The target was an HNH nuclease domain-containing protein from Cyanophyceae.

Target sequence: MTIYISLPSRQFVSDRASGKCEYCLIHQDFSIYSHEVDHAVAIKHGGSSNTNNLVLSCLPCNRYKGSDLTSIDPINREITSLFNPRSYKWGDHFKIEGSYIVGLTDIGRTTIFLLKLNEPKRLMIRQALILQKIYP

Starting minibinder sequence: DEEFRRRVEQIKELKAYIRRLLREKGSTGPDDEALAYLERRVAEAIEARSLAQANRVYHKLQAFAILILAR

This is the structural model for those sequences.
């Protein structure tokens, strides 16, 4: 079932994120397609369509995350919650080192793992943007 | 003017490069759709004579080229 998210809500979410993916920080002007507005907690898990549960996310982050709420921390192998931009501060869980996004916590590491934030093609794109001084 | 014209030249060169990459690596349906979309954005930027729009589509073409190369 497709849930309608109004144009005003979509614009609000994009403006709140400053046009950047709230997981990988790539601005949508530098992705082929505009970023998507989607649920931090999927509707199937009881997530609302209020803007307090909506995120701006690039296509890869959105697709890799899907409706998942948890994954496995690659370091301690525990089932661990994913980063939720509406509940957590990005800087508490991640930092940028060169073109890499580095996890500072189990949540950060687990999110990097599931969303594949550091796969080679994503690193290549971030490198190109860093050289042009338009990332982060 | 000069900066806009320079960017349009770079766009043309990058599009030609992308078309060669797709011929060499094989184009998929999604590749054809992405290229068609980006070419419409190029035409819009040129019609508007907008450096801002030209810059945005140039960066989108770079991302596309990088994704093709990463295969």
């Amino acid at each position: 079932m497709t849930i309608y998210i109004s144009l005003p809500s979509r614009q609000f979410v994009s403006d709140r994120a400053s046009g950047k993916c709230e997981y990988c920080l790539i601005h949508q002007d530098f992705s082929i397609y505009s970023h998507e507005v989607d649920h931090a907690v999927a509707i199937k898990h009881g997530g609302s369509s209020n803007t307090n549960n909506l995120v701006l996310s690039c296509l890869p982050c959105n697709r890799y995350k899907g409706s998942d709420l948890t994954s496995i921390d690659p370091i301690n192998r525990e089932i661990t919650s994913l980063f939720n931009p509406r509940s957590y501060k990005w800087g508490d869980h991640f930092k940028i080192e060169g073109s890499y996004i580095v996890g500072l916590t189990d949540i950060g590491r687990t999110t990097i793992f599931l969303l594949k934030l550091n796969e080679p093609k994503r690193l290549m794109i971030r490198q190109a943007l860093i050289l042009q001084k338009i990332y982060p | 003017d000069e900066e806009f014209r320079r960017r349009v030249e770079q766009i043309k060169e990058l599009k030609a490069y992308i078309r060669r990459l797709l011929r060499e690596k094989g184009s998929t349906g999604p590749d054809d759709e992405a290229l068609a979309y980006l070419e419409r954005r190029v035409a819009e930027a040129i019609e508007a004579r907008s450096l801002a729009q030209a810059n945005r589509v140039y960066h989108k073409l770079q991302a596309f080229a990088i994704l093709i190369l990463a295969r």

None of these binders was made or assayed; all structures and binding effects were computed.

The first step mutated binder Arg56 to Asn, His59 to Leu and Lys60 to Phe, all in helix 3. Arg56 had rested against target Asp29 and His59 against Phe30, while Lys60 had touched Ile32 and hydrogen-bonded to the loop backbone at Gln28, Ser31 and Ile32. The resulting binder was predicted to grip the target far less firmly than the starting design, which remained the current lead. No reliable binding pose emerged. Phenylalanine cannot supply lysine's side-chain hydrogen bonds, a plausible cause, although the mutations were not separated.

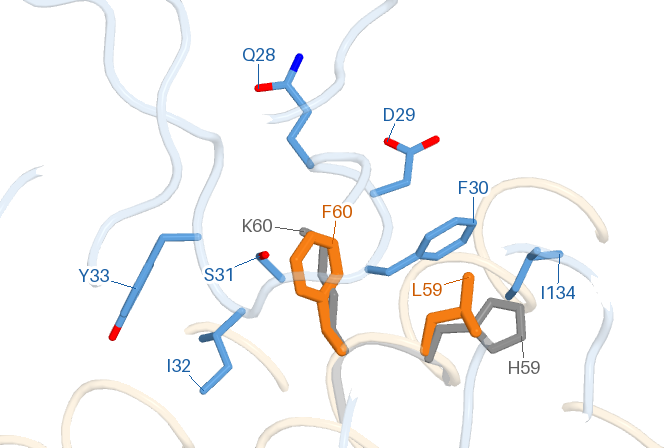
Lys60 to Phe and His59 to Leu, overlaid on the earlier pose near target Gln28 to Tyr33, with old side chains gray, new ones orange and target residues blue. Only one of the repeated predictions is pictured each time, with dashes for its possible hydrogen bonds; the text follows the consensus of the predictions, so the two can differ.

The second step mutated Glu33 to His and Tyr37 to His in helix 2, and Ala63 to Val in helix 3. Binder Glu33 had grazed target Tyr33, Tyr37 had lain against Ile32 and Tyr33, and Ala63 had scarcely reached Phe30 and Ile125. This variant was predicted to bind far more tightly and became the current lead. His33 packed against and hydrogen-bonded to target Tyr33. His37 kept the tyrosine's contacts and bonded to the Ile32 backbone, which Lys60 ceased to do. Val63 nestled against Phe30 and Ile125. New hydrogen bonds and fuller hydrophobic packing may both have helped, but no single mutation could be credited.

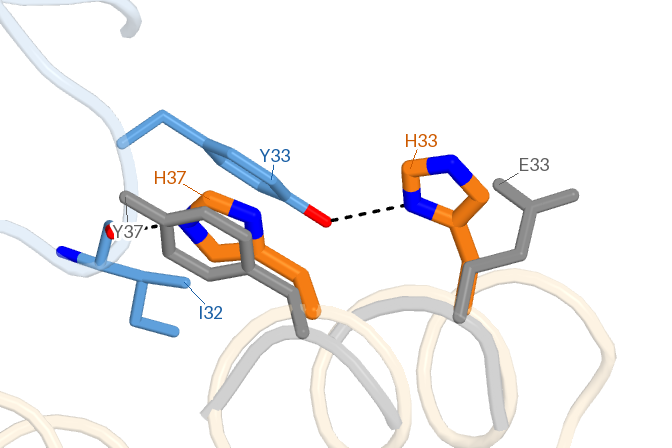
Tyr37 to His and Glu33 to His, with target Ile32 and Tyr33.

Next, Phe64 to Leu replaced a helix 3 ring that touched target Ile32. With this mutation present, the modelled hold loosened, and it was dropped. Leu64 still reached Ile32, but binder His37 no longer packed there, suggesting that phenylalanine better supported the fit around that residue.

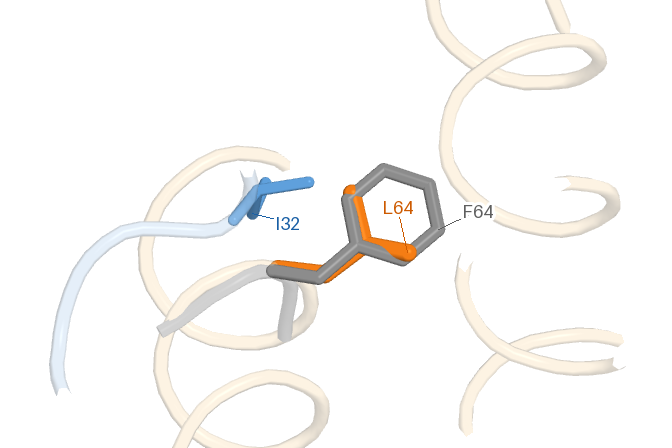
Phe64 to Leu, with target Ile32.

Leu67 to Asp altered a helix 3 residue lying against target Lys121 and Ile125. Predicted binding came out far weaker than for the current lead. Asp67 formed a salt bridge with Lys121 but lost Ile125, and binder Gln62 gained a hydrogen bond to target Gln132. These polar gains apparently could not repay the loss of hydrophobic packing on the target helix.

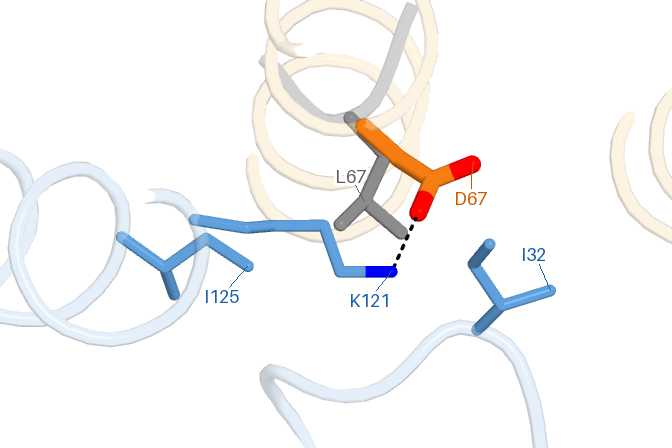
Leu67 to Asp, with target Ile32, Lys121 and Ile125.

The fifth step combined Asp31 to Glu in helix 2 with Asn55 to Thr and Ile66 to Leu in helix 3. Only Ile66 had made a steady contact, with target Met124. Computed affinity decreased relative to the current lead. Leu66 touched target Ile125 instead, and binder His37 lost its packing on Ile32. This step alone could not show which mutation was responsible.

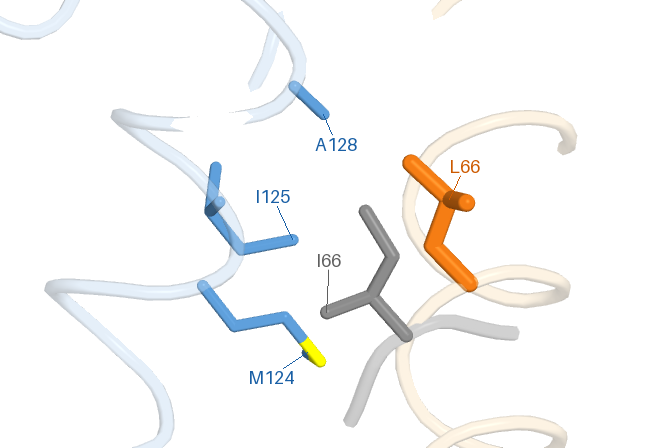
Ile66 to Leu, with target Met124, Ile125 and Ala128.

Ile66 to Val then changed only that neighbor of target Met124. Carrying it, the binder was expected to attach less firmly. Val66 contacted Ile125 in place of Met124 and, being one carbon smaller, may have buried less hydrophobic surface.

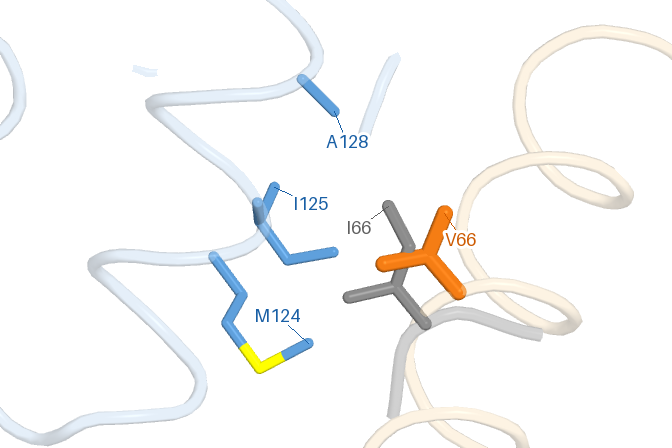
Ile66 to Val, with target Met124, Ile125 and Ala128.

Ile66 to Arg exchanged the same Met124 partner for a long, charged side chain. It yielded a binder with a weaker predicted grip than the current lead. Arg66 reached target Met124, Ile125 and Ala128, but the cost of placing a charge against these nonpolar residues probably outweighed the broader contact.

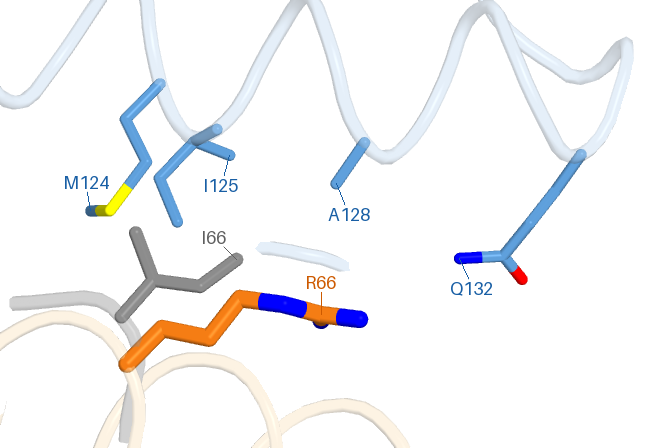
Ile66 to Arg, with target Met124, Ile125, Ala128 and Gln132.

The eighth step mutated His37 to Val, Lys60 to Phe and Leu67 to Val. His37 and Lys60 had both hydrogen-bonded to the target loop's backbone and touched Ile32, while Leu67 had covered Lys121 and Ile125. The variant was predicted to bind far less tightly than the current lead and could not be placed on the target with confidence. As in the first step, phenylalanine at position 60 removed a hydrogen-bond donor, though either valine could also have contributed.

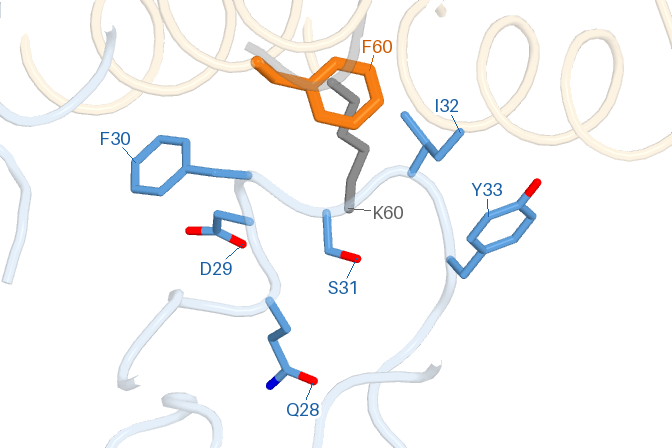
Lys60 to Phe, with target Gln28 through Tyr33.

Leu67 to Arg put a positive charge where leucine had met target Lys121 and Ile125. With arginine present, the predicted hold loosened sharply, and no dependable pose was found. Repulsion from Lys121 was possible, but aspartate had also fared badly, so the simpler inference was that this position needed a nonpolar side chain.

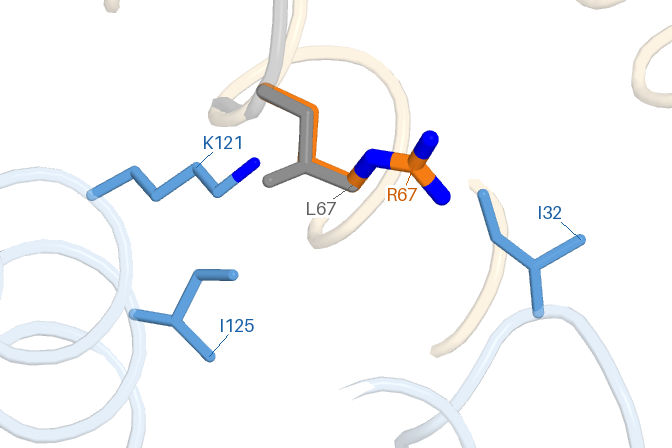
Leu67 to Arg, with target Ile32, Lys121 and Ile125.

Arg41 to Leu changed a helix 2 residue with no persistent target contact. Modelled binding came out stronger, and the variant became the current lead, adding Leu41 to His33, His37 and Val63. Leu41 made no steady target contact either, so the contacts did not explain the gain. It may have stabilized the binder's own helical packing.

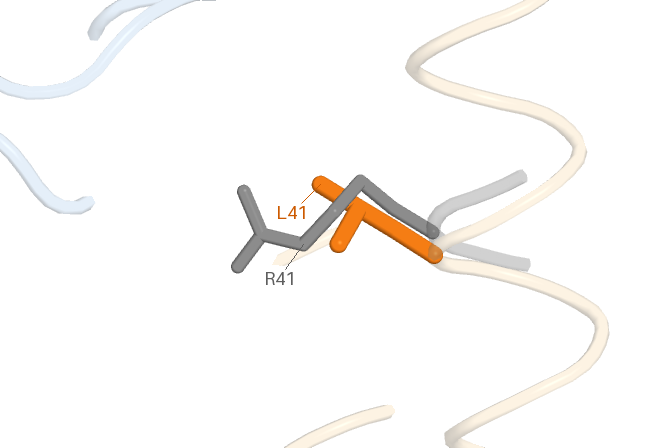
Arg41 to Leu, with no target residue near enough to be drawn.

The eleventh step mutated His37 to Tyr, Gln62 to Glu and Phe64 to Trp. His37 had bonded to the backbone of target Ile32 and packed against Ile32 and Tyr33, Gln62 had brushed Gln132, and Phe64 had touched Ile32. Predicted affinity decreased greatly relative to the current lead. Tyr37 kept only the Tyr33 contact, while Glu62 and Trp64 retained their predecessors' partners. Binder Lys60 regained its bond to the Ile32 backbone but left Asp29. The result fitted a useful role for His37, without excluding harm from the added charge or bulk.

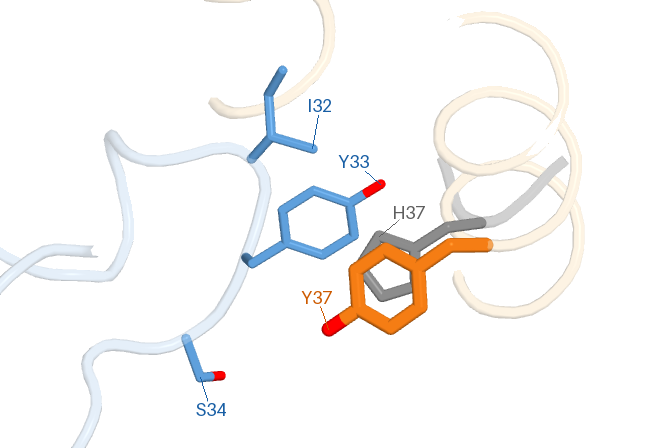
His37 to Tyr, with target Ile32, Tyr33 and Ser34.

His59 to Asn, Gln62 to Lys and Ile66 to Leu followed together in helix 3, where the old residues had touched target Phe30, Gln132 (faintly) and Met124, respectively. The binder was expected to attach about as firmly as the current lead, which was kept. Asn59 still met Phe30, Lys62 skimmed Gln132, and Leu66 shifted to Ile125. Binder Lys60 lost contact with Asp29, and Val63 with Ile125. These rearrangements were apparently tolerated or offset one another.

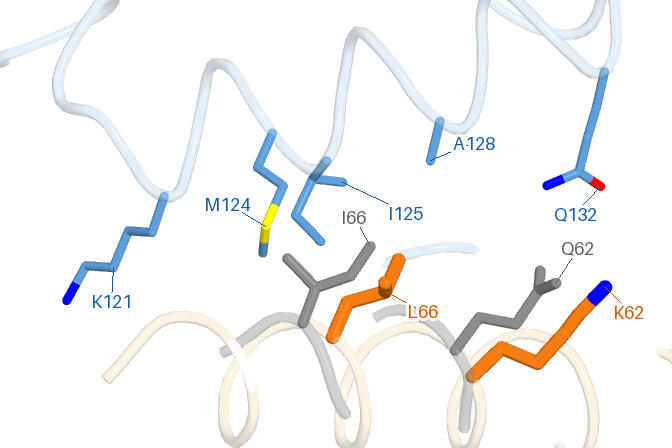
Ile66 to Leu and Gln62 to Lys, with target Met124, Ile125, Ala128 and Gln132.

Gly29 to Pro altered a helix 2 position that lacked steady contact with the target. It yielded about the same predicted grip and was not carried forward. Pro29 did not engage the target either, and its stiffer backbone seemed to matter little.

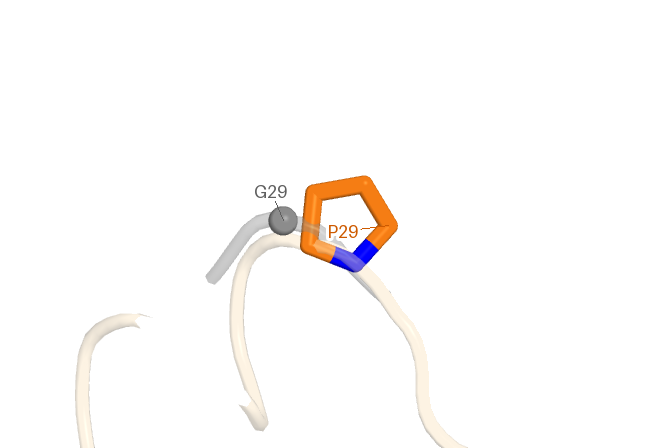
Gly29 to Pro, with no target residue near enough to be drawn.

Ile66 to Leu was then made alone, again replacing the partner of target Met124. This variant was predicted to bind about as tightly as the current lead, which retained Ile66. Leu66 once more lay against Ile125. Valine had made the same switch and fared worse, so nonpolar bulk probably mattered more than the partner. The loss in the fifth step may therefore have come from its other mutations, although that binder also lacked Leu41.

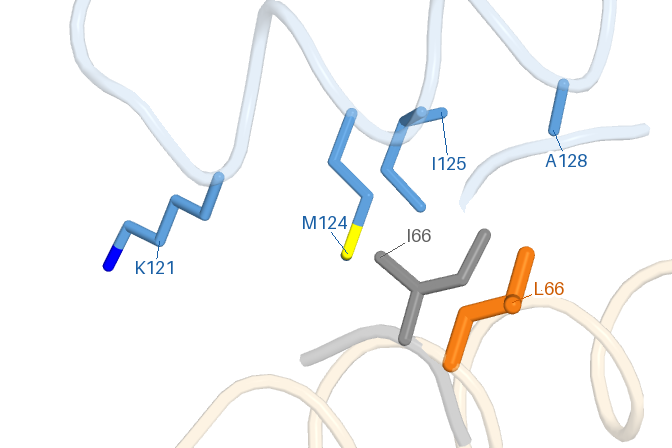
Ile66 to Leu, with target Lys121, Met124, Ile125 and Ala128.

The fifteenth step mutated Leu38 to Glu in helix 2, and Arg56 to Val and Val63 to Leu in helix 3. Leu38 had contacted target Ile32, Arg56 had met Asp29, and Val63 had spanned Phe30 and Ile125. With these mutations present, the computed hold loosened greatly, and the pose was too uncertain to assign contacts. A charge beside Ile32, lost attraction to Asp29 and crowding at position 63 were all possible causes.

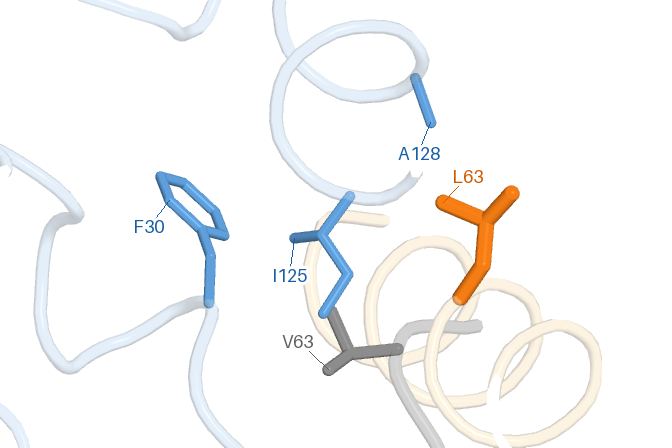
Val63 to Leu, with target Phe30, Ile125 and Ala128.

Leu14 to Val shortened a helix 1 residue that had no lasting target contact. Carrying it, the binder was predicted to attach with roughly equal firmness, and the current lead was unchanged. Val14 also stayed out of the interface, which probably explained the lack of effect.

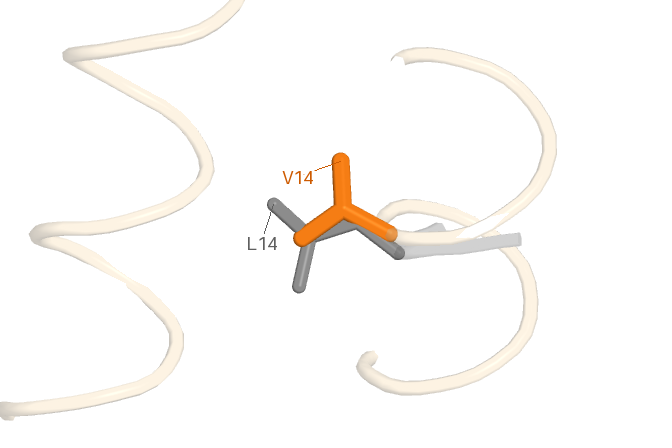
Leu14 to Val, with no target residue near enough to be drawn.

The best design overall came from the tenth step and carried Glu33 to His, Tyr37 to His, Arg41 to Leu and Ala63 to Val. It was predicted to bind far more strongly than the starting design, through a confidently modelled interface.

Final sequence: DEEFRRRVEQIKELKAYIRRLLREKGSTGPDDHALAHLERLVAEAIEARSLAQANRVYHKLQVFAILILAR

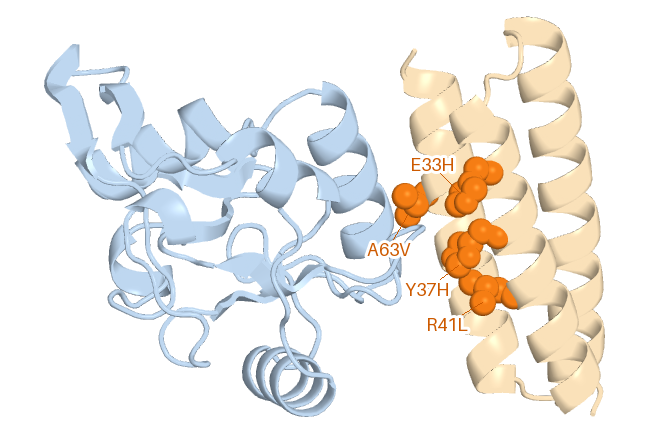
The final complex, with the target pale blue, the binder pale orange and side chains differing from the start as orange spheres.

The predictions favored a binder whose second and third helices combined hydrogen bonds with close packing on the target loop from Gln28 to Tyr33. Binder His37 and Lys60 bonded to the loop backbone, while His33 and the Ala34 backbone bonded to target Tyr33. Nonpolar Ala34, Leu38 and Phe64 gathered around target Ile32, Arg56 met Asp29, and His59 met Phe30, where asparagine also appeared acceptable. Toward the target helix bearing Lys121, Met124 and Ile125, they favored aliphatic binder side chains: valine at 63, isoleucine or leucine at 66 and leucine at 67, with Ala70 alongside. Leucine was also preferred to arginine at 41, outside the interface. The predictions argued against charge at 67, arginine or valine at 66 and leucine at 64, even where a salt bridge or extra contacts appeared. On the less direct evidence of combined mutations, they also discouraged removing the hydrogen bonds made by His37 and Lys60 or placing a charge at 38.